# Interface mutations in a minibinder against phosphoesterase HXTX

The target is phosphoesterase HXTX from Bacillota.

Target sequence: MKRAIILFPSFDNINIINRIREKYDPLANCIGPHITIVFPFDSDISIDDLKSHFNKVLKGTKRFNVQLKHFTGDYRDGYLFLNVKKGNDNIIELHDKLYSGILERFLLRKITYCPHLTVGRLHQQIEFDKALDELSCYDESFEIVIDKISVENIDDIEHSTIEFSFDLD

Starting minibinder: MSKEERYYKERMVRHYLNQRYGERYQEKAEEMLEDEDFLGDFVDFIEDNYDLDDLNAKEFKDVFEEFVDSL

Predicted starting complex, target first:
Amino acid sequence: MKRAIILFPSFDNINIINRIREKYDPLANCIGPHITIVFPFDSDISIDDLKSHFNKVLKGTKRFNVQLKHFTGDYRDGYLFLNVKKGNDNIIELHDKLYSGILERFLLRKITYCPHLTVGRLHQQIEFDKALDELSCYDESFEIVIDKISVENIDDIEHSTIEFSFDLD
Amino acid sequence: MSKEERYYKERMVRHYLNQRYGERYQEKAEEMLEDEDFLGDFVDFIEDNYDLDDLNAKEFKDVFEEFVDSL
């Protein structure tokens, strides 16, 4: 069973992000705008054990404000990102808390986690450079209170469904 | 600057360093990603002269090139 743990920030101005993703993100029809906390993992962990893990490691964790602003990318893999400015440390804390206990074995220690919202993936370097140049002119701020965390189930064709959500205090 | 703020800034700099740079600057970006002291020097340069939270990707490239040219 393939799962991930994600935030679905429903910004008031989310249609700006949706229009960008329509141009650049092959996954736009598979999953909405999101911030990944725990990357996709395969396991036989039951939903009840996963809920118990959330209750244990996130007990008393407060809801928090986020601001996303400015775009960048990873030219090697062709990813385009919307950056997390305010609330970045809160999201890193969620990541660190969740990657403990029954999920600890799935942590990739070789990478440095930086929270972000993917807005595209372009395999052609010329298209990537052009897209990033266009996105660099955007100065919109995307702000919301994060009050819940979602566990998604990912099927064999990359379609995502929410298995459950955990409310923050 | 708190430890948490420093940690955030270092992660954001690494995130921006994954952009494409010109020939000489590309080599320096790759070196900085592998060298914590070199990265820390650049974070200090940004904090002394700019505000990382105000930089977009294009402005970040300009600041990085300025730093490299000063070496």

All structures and binding effects described here come from computation, not from measurement.

## Helix 1 and the flanking loops

In round 1, giving the binder Y8N+N56S is predicted to weaken binding. In the starting design, Y8 on helix 1 rests against target N88, while loop residue N56 touches target H70 and hydrogen-bonds to the backbone of target S136. Both replacements are shorter and may fall short of these partners, but the variant cannot be placed reliably on the target. The starting design remains the template, the best design so far, from which each round begins.

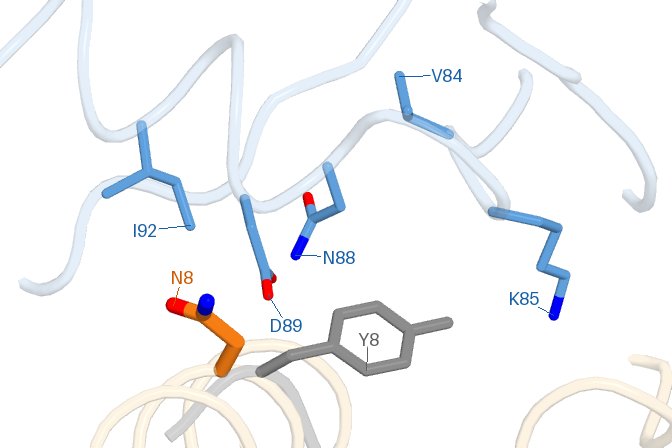
Y8N near target K85, N88, D89 and I92, with the old side chain in gray, the new one in orange and target residues in blue. Only one of the repeated predictions is pictured each time, with dashes for its possible hydrogen bonds; the discussion ignores those that don't recur across predictions.

Round 2 tests R20I, and predicted affinity falls sharply. Binder R20, in the loop after helix 1, lies against target Y75, hydrogen-bonds to Q125 and forms a salt bridge with D129. Isoleucine has neither the charge nor the side-chain donors for those bonds, which may be why no dependable binding mode emerges.

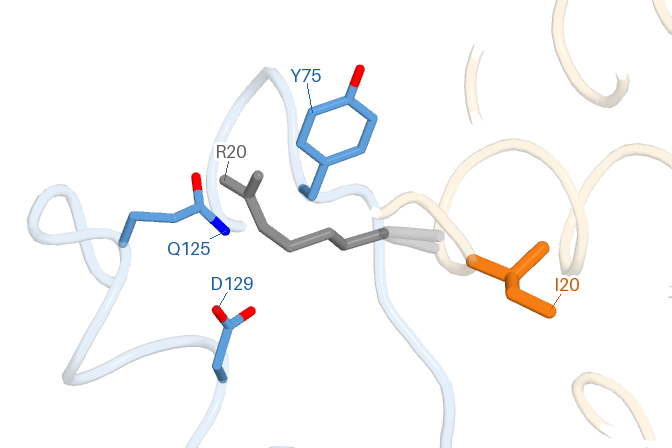
R20I overlaid on the template's pose, beside target Y75, Q125 and D129.

The D53Y+K58L variant of round 3 has a much lower computed affinity than the template. Binder loop residue D53 hydrogen-bonds through its backbone to target K85, and K58 on helix 4 only grazes target S136. These contacts depend little on the side chains and the variant's placement is uncertain, so the size of the loss is unexplained.

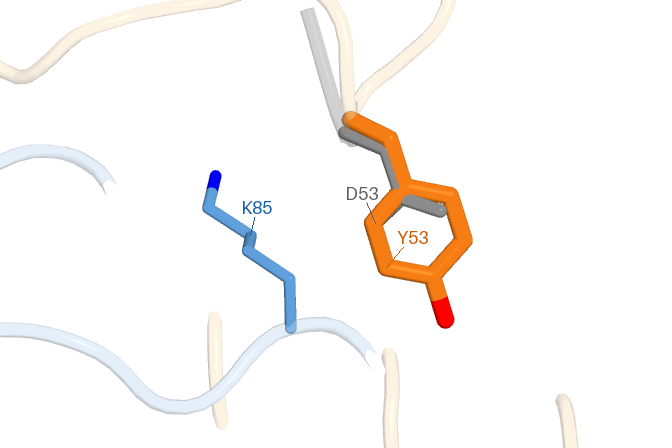
D53Y superimposed on the template's pose, next to target K85.

With R11M+Y16G in round 4, the binder is expected to bind far less well. On helix 1, R11 contacts target I92 and T112 and hydrogen-bonds to the Y113 backbone, while binder Y16 covers target T72 and hydrogen-bonds to N83. Methionine lacks arginine's donors, and glycine removes the ring and tends to loosen a helix. Either change could account for the poorly defined complex.

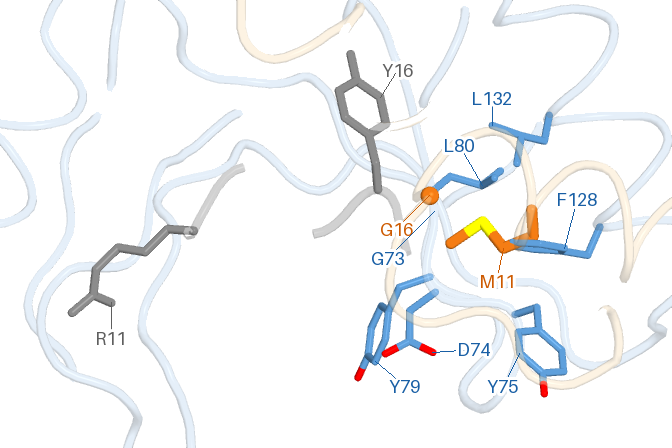
R11M+Y16G laid onto the template's pose, with target G73, D74, Y75, Y79 and L80.

Round 5 introduces Q19Y+A57F, and modelled affinity worsens greatly. Binder loop residue Q19 only brushes target T72, G73, Y75 and L132, and A57 on helix 4 sits against target T72. Aromatic rings may be too bulky so close to the target's strand, although the variant gives no trustworthy structure and the two effects cannot be separated.

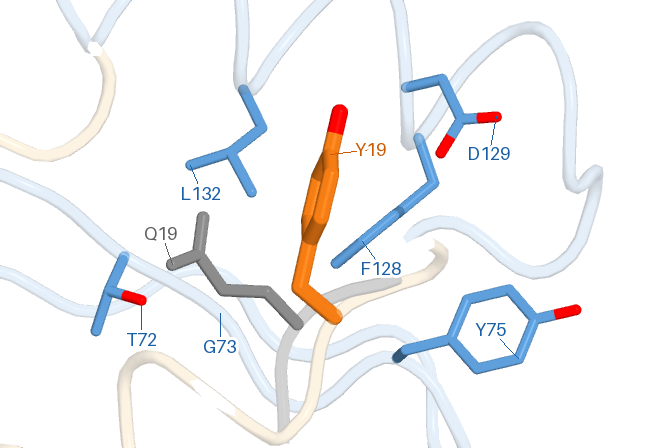
Q19Y among target T72, G73, Y75 and L132.

Compared with the template, the R20L+E30G variant of round 6 shows far lower predicted affinity. It removes the binder charges that pair R20 with target D129 and E30, on helix 2, with target R76, and its position on the target is unresolved. The result agrees with round 2 on a hydrophobic residue at position 20, though a glycine within helix 2 may add its own cost.

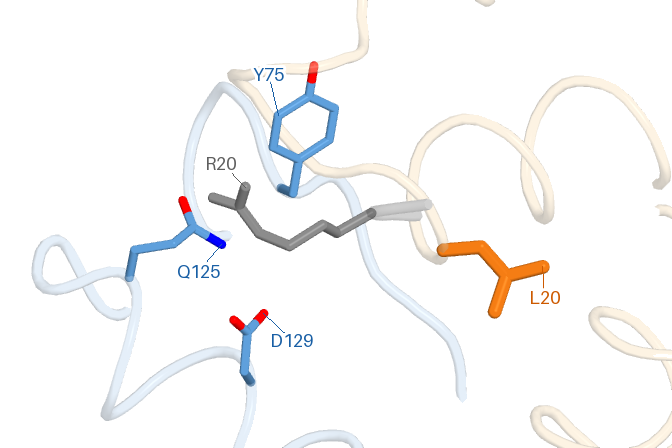
R20L overlaid on the template's pose, near target Y75, Q125 and D129.

## Around the target strands bearing T72 and N83

If the binder receives M12Q+Q19F, as in round 7, it is predicted to bind much more weakly. Binder M12 on helix 1 leans on target N83, and glutamine makes that side chain polar, while phenylalanine again puts a ring at the lightly engaged position 19. No reliable complex is available to show whether lost packing or added bulk matters more.

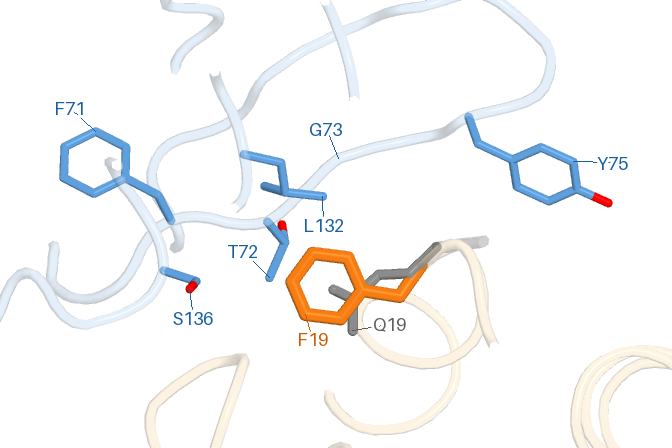
Q19F with target F71, T72, G73, Y75 and L132.

Round 8 tests Y16F, and computed affinity drops steeply. Phenylalanine keeps the ring that lies over target T72 but lacks the hydroxyl that bonds to target N83, and the binder no longer settles into a clear position. The hydroxyl therefore appears important in this template, plausibly because the surface it faces is polar.

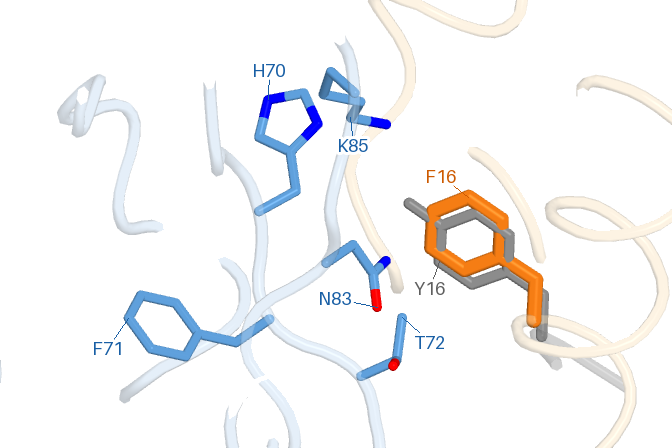
Y16F beside target H70, T72, N83 and K85.

In round 9, the modelled affinity of the A57Q variant is far below the template's. The methyl group of binder A57 fits against target T72, whereas the glutamine variant has no well-defined fit. This single mutation suggests that there is little spare room where helix 4 meets the target, a reading consistent with round 5.

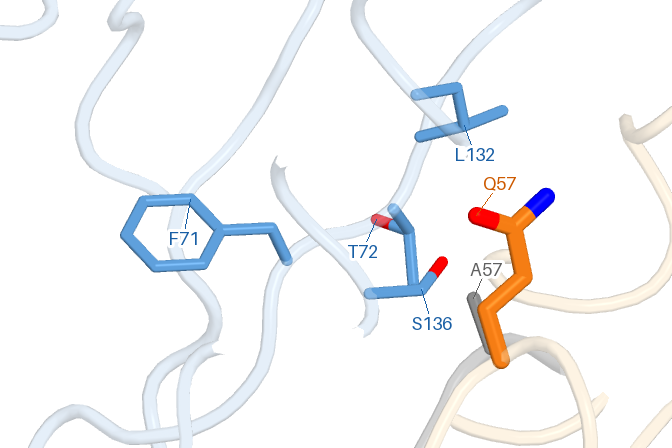
A57Q near target F71, T72, L132 and S136.

Given R20I+N56S in round 10, the binder is expected to hold the target far more weakly. It gives up the arginine that engages target Q125 and D129 and shortens the side chain beside target H70 and S136, leaving its placement uncertain. R20I alone causes a large predicted loss, and N56S does not rescue it.

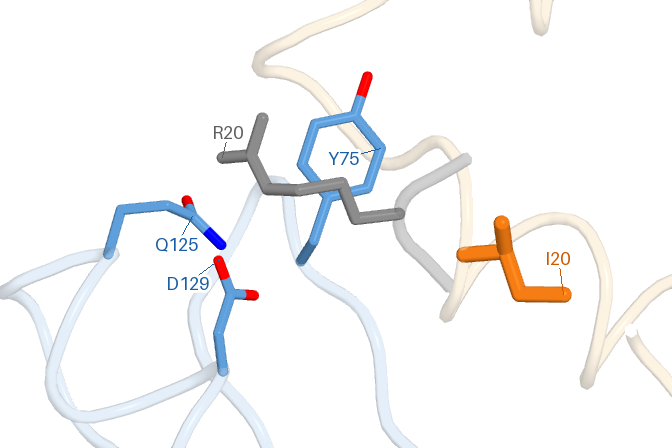
R20I superimposed on the template's pose, with target Y75, Q125 and D129.

Round 11 applies H15V+R20Y, and predicted affinity declines severely. Binder H15 on helix 1 nestles among target T72, F81, C114 and H116 and hydrogen-bonds to N83. Valine is shorter and cannot make that bond, and tyrosine at position 20 cannot form a salt bridge with target D129. Both may contribute, but the modelled complex is too uncertain to tell. The starting design is still the template.

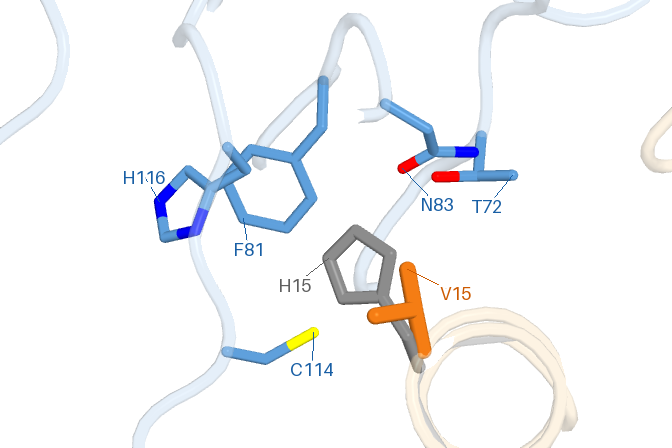
H15V among target T72, F81, N83, C114 and H116.

The H15R+N18M variant of round 12 has a far higher computed affinity than the template. Binder R15 keeps the histidine's packing against target T72, F81, C114 and H116, but hydrogen-bonds to the C114 backbone and to H116 in place of N83. Further along helix 1, M18 retains the asparagine's contact with target D74 and its backbone bond to Y75.

Elsewhere, binder Y8 gains contact with target K85, binder N56 meets target S136, and binder A57 forms a backbone bond with the same serine. The hydrogen bonds from binder R11 to target Y113 and from binder Y16 to target N83 disappear. Arginine's long stem and donor-rich tip plausibly suit a site offering both an aromatic surface and a backbone carbonyl, but this round cannot credit either mutation alone. Both are carried forward in the new template.

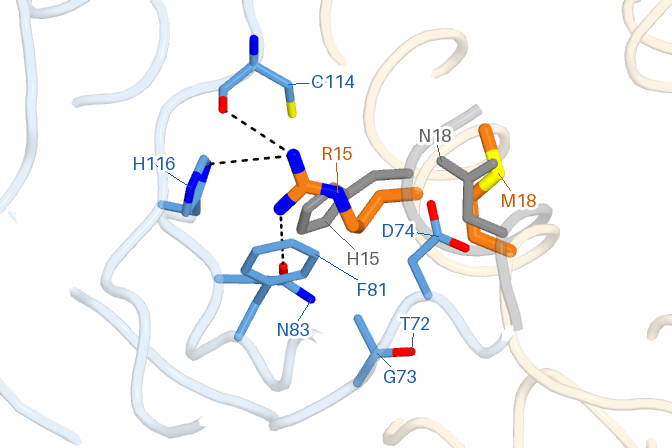
H15R+N18M with target T72, D74, F81, N83, C114 and H116.

## Contacts near target Y75, C114 and S136

Adding Q19T in round 13 is predicted to strengthen binding. In the current template, binder Q19 makes a backbone hydrogen bond with target G73, whereas T19 only skims G73, Y75 and L132. Binder M18 now also lies against target Y75 and R76, and binder N56 bonds to the backbone of target C137. In exchange, the binder loses the R20 hydrogen bond to target Q125, the Q26 packing against target Y75 and the E30 salt bridge with target R76.

The benefit seems indirect, perhaps because a compact residue lets its neighbors settle against the target. Q19T joins the template.

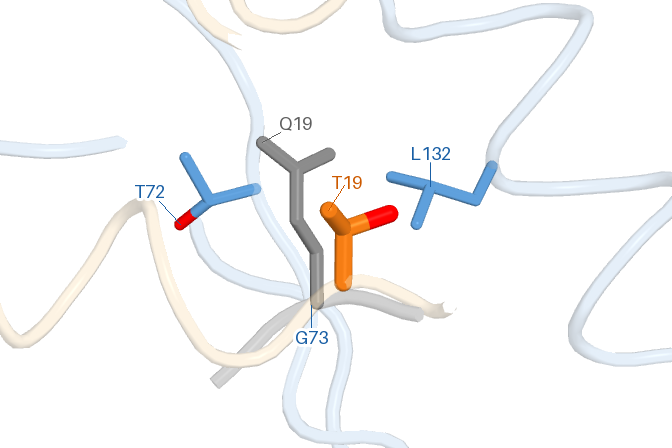
Q19T beside target T72, G73 and L132.

Round 14 tests R15Y, and modelled affinity falls a long way. In this template, binder R15 contacts target T72, F81, C114 and H116 and hydrogen-bonds to N83 and the C114 backbone. Tyrosine bonds to target H116 and the backbones of C114 and P115, but loses the N83 bond and the packing against T72 and H116. Binder M18 also stops packing against target Y75 and R76, and binder Y16 loses a hydrogen bond to target K85. The rigid ring may satisfy local partners at the expense of how helix 1 sits as a whole.

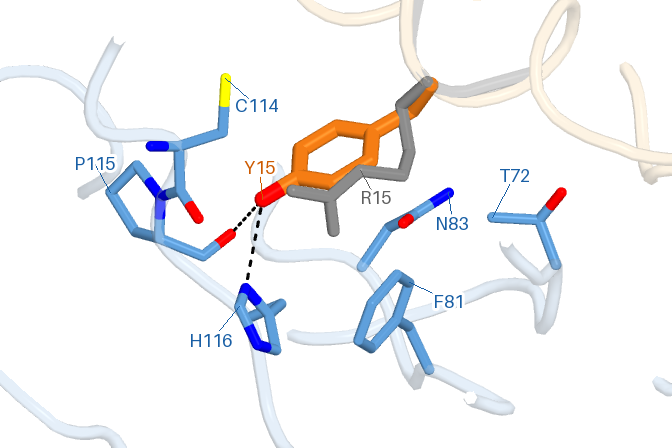
R15Y among target T72, F81, N83, C114, P115 and H116.

Relative to the template, the Y8F+M18N variant of round 15 has much lower predicted affinity. Binder Y8, which rests on target K85 and N88, loses its hydroxyl, and binder M18, which spans target D74, Y75 and R76, reverts to asparagine. No reliable arrangement results even though R15 is present. Methionine's packing may thus matter, but the missing hydroxyl could equally be responsible.

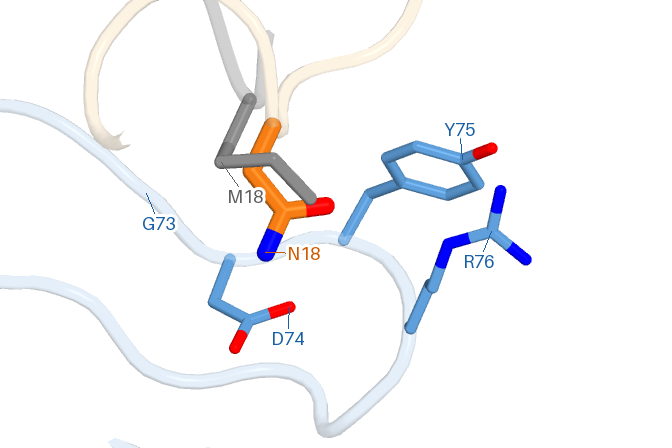
M18N next to target G73, D74, Y75 and R76.

With R15Q in round 16, the binder is expected to bind less well. Glutamine keeps the hydrogen bond to target N83 and still touches C114, but loses the C114 backbone bond and the contacts with T72, F81 and H116. Binder M18 also loses its packing against target Y75, and binder N56 its bond to target C137. A flexible polar side chain seems to fit here, but this shorter, neutral one fills the site only partly.

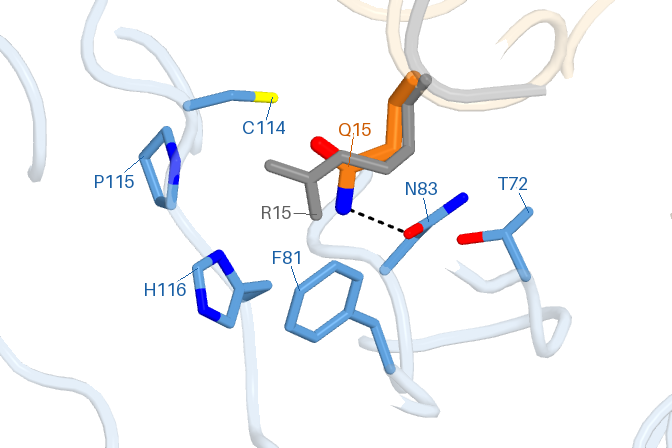
R15Q with target T72, F81, N83, C114 and H116.

Round 17 introduces A57N, and computed affinity worsens. Binder A57 now sits against target S136 and shares a backbone hydrogen bond with it. Asparagine preserves both interactions and adds a side-chain bond to S136, so the contacts do not explain the loss. Crowding or the cost of stripping water from an amide is possible, and every larger residue tried here belongs to a variant with weaker predicted binding.

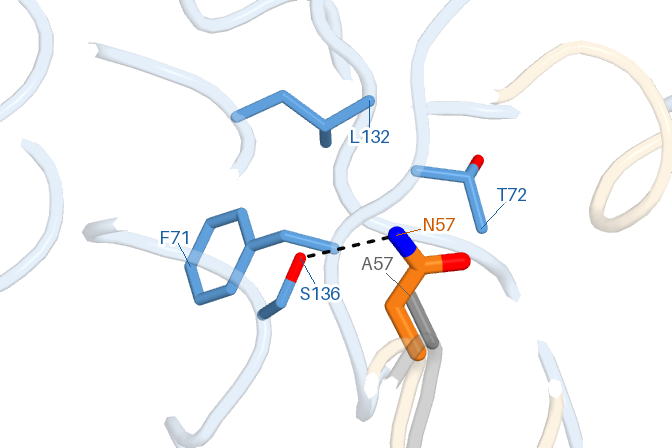
A57N near target F71, T72, L132 and S136.

In round 18, the predicted affinity of the R15W+T19A variant lies far below that of the template. Tryptophan puts a broad, rigid ring where binder R15 reaches among target T72, F81, C114 and H116, and alanine trims a loop residue that makes little contact. The complex is poorly defined. By analogy with R15Y the ring is the likelier cause, although T19A is not tested alone.

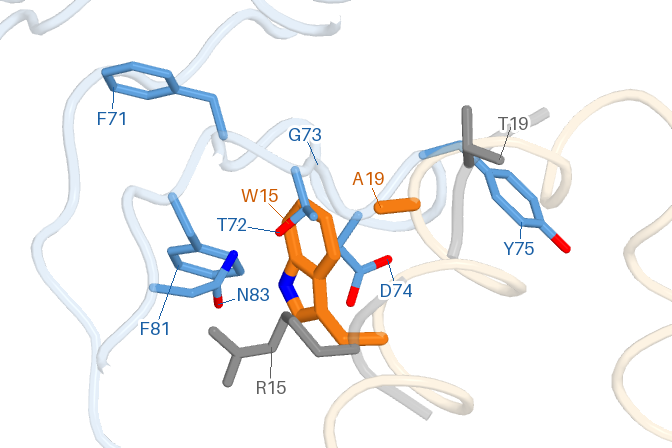
R15W+T19A laid onto the template's pose, with target T72, G73, Y75, F81 and N83.

If the binder takes M12T, as in round 19, its modelled binding is far weaker. Binder M12 stretches across target N83 and K85, whereas threonine makes no stable contact. Binder R11 also loses its hydrogen bond to target N88 and its contact with I92, and binder M18 no longer packs against target Y75. A short, β-branched residue probably cannot reach the target's strand and may also unsettle helix 1. The template is unchanged.

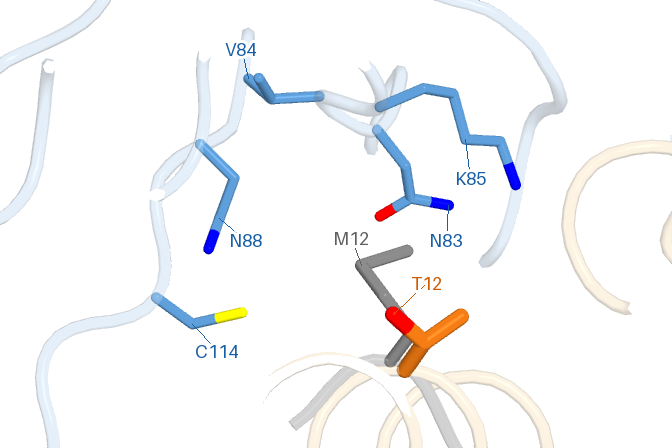
M12T beside target N83, V84, K85, N88 and C114.

## The interface as a whole

The best design is the round 13 template, H15R+N18M+Q19T. It is predicted to bind far better than the starting design, and its interface is modelled with confidence.

Final minibinder: MSKEERYYKERMVRRYLMTRYGERYQEKAEEMLEDEDFLGDFVDFIEDNYDLDDLNAKEFKDVFEEFVDSL

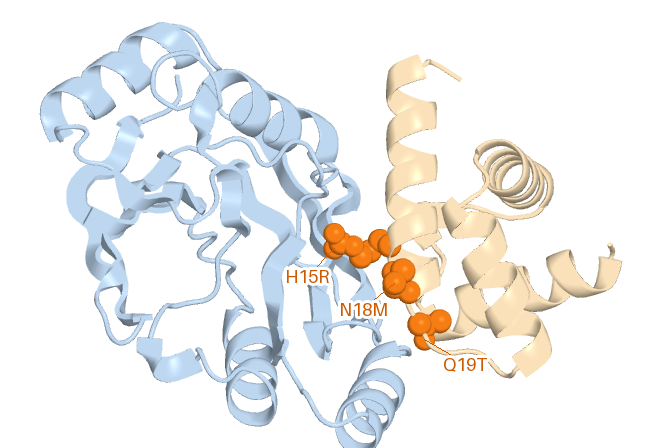
The whole final complex, with the target in pale blue, the binder in pale orange and the side chains that differ from the start as orange spheres.

The predictions favor a binder that lays helix 1 across the target strands bearing T72, F81 and N83. Binder position 15 does best with arginine, which is long and flexible enough to pack there while donating hydrogen bonds to target N83 and the C114 backbone. Position 12 favors the reach of methionine, and position 16 a tyrosine, which in the final model bonds to target H70 and K85. Binder Y8 against target K85 and N88, binder R11 paired with target D89, and binder M18 along target D74 to R76 also carry the interface, though none is mutated in isolation.

Beyond helix 1, the predictions favor a compact threonine at binder position 19, an arginine at 20 facing target D129, and a small alanine at 57, where the backbone meets target S136 and the neighboring binder N56 bonds to target C137 and D139. They argue against aromatic or shorter residues at 15, a short branched one at 12, loss of the hydroxyl at 16, a hydrophobic replacement at 20 and added bulk at 57. Rings at 19 also look unfavorable, although that evidence comes only from paired mutations.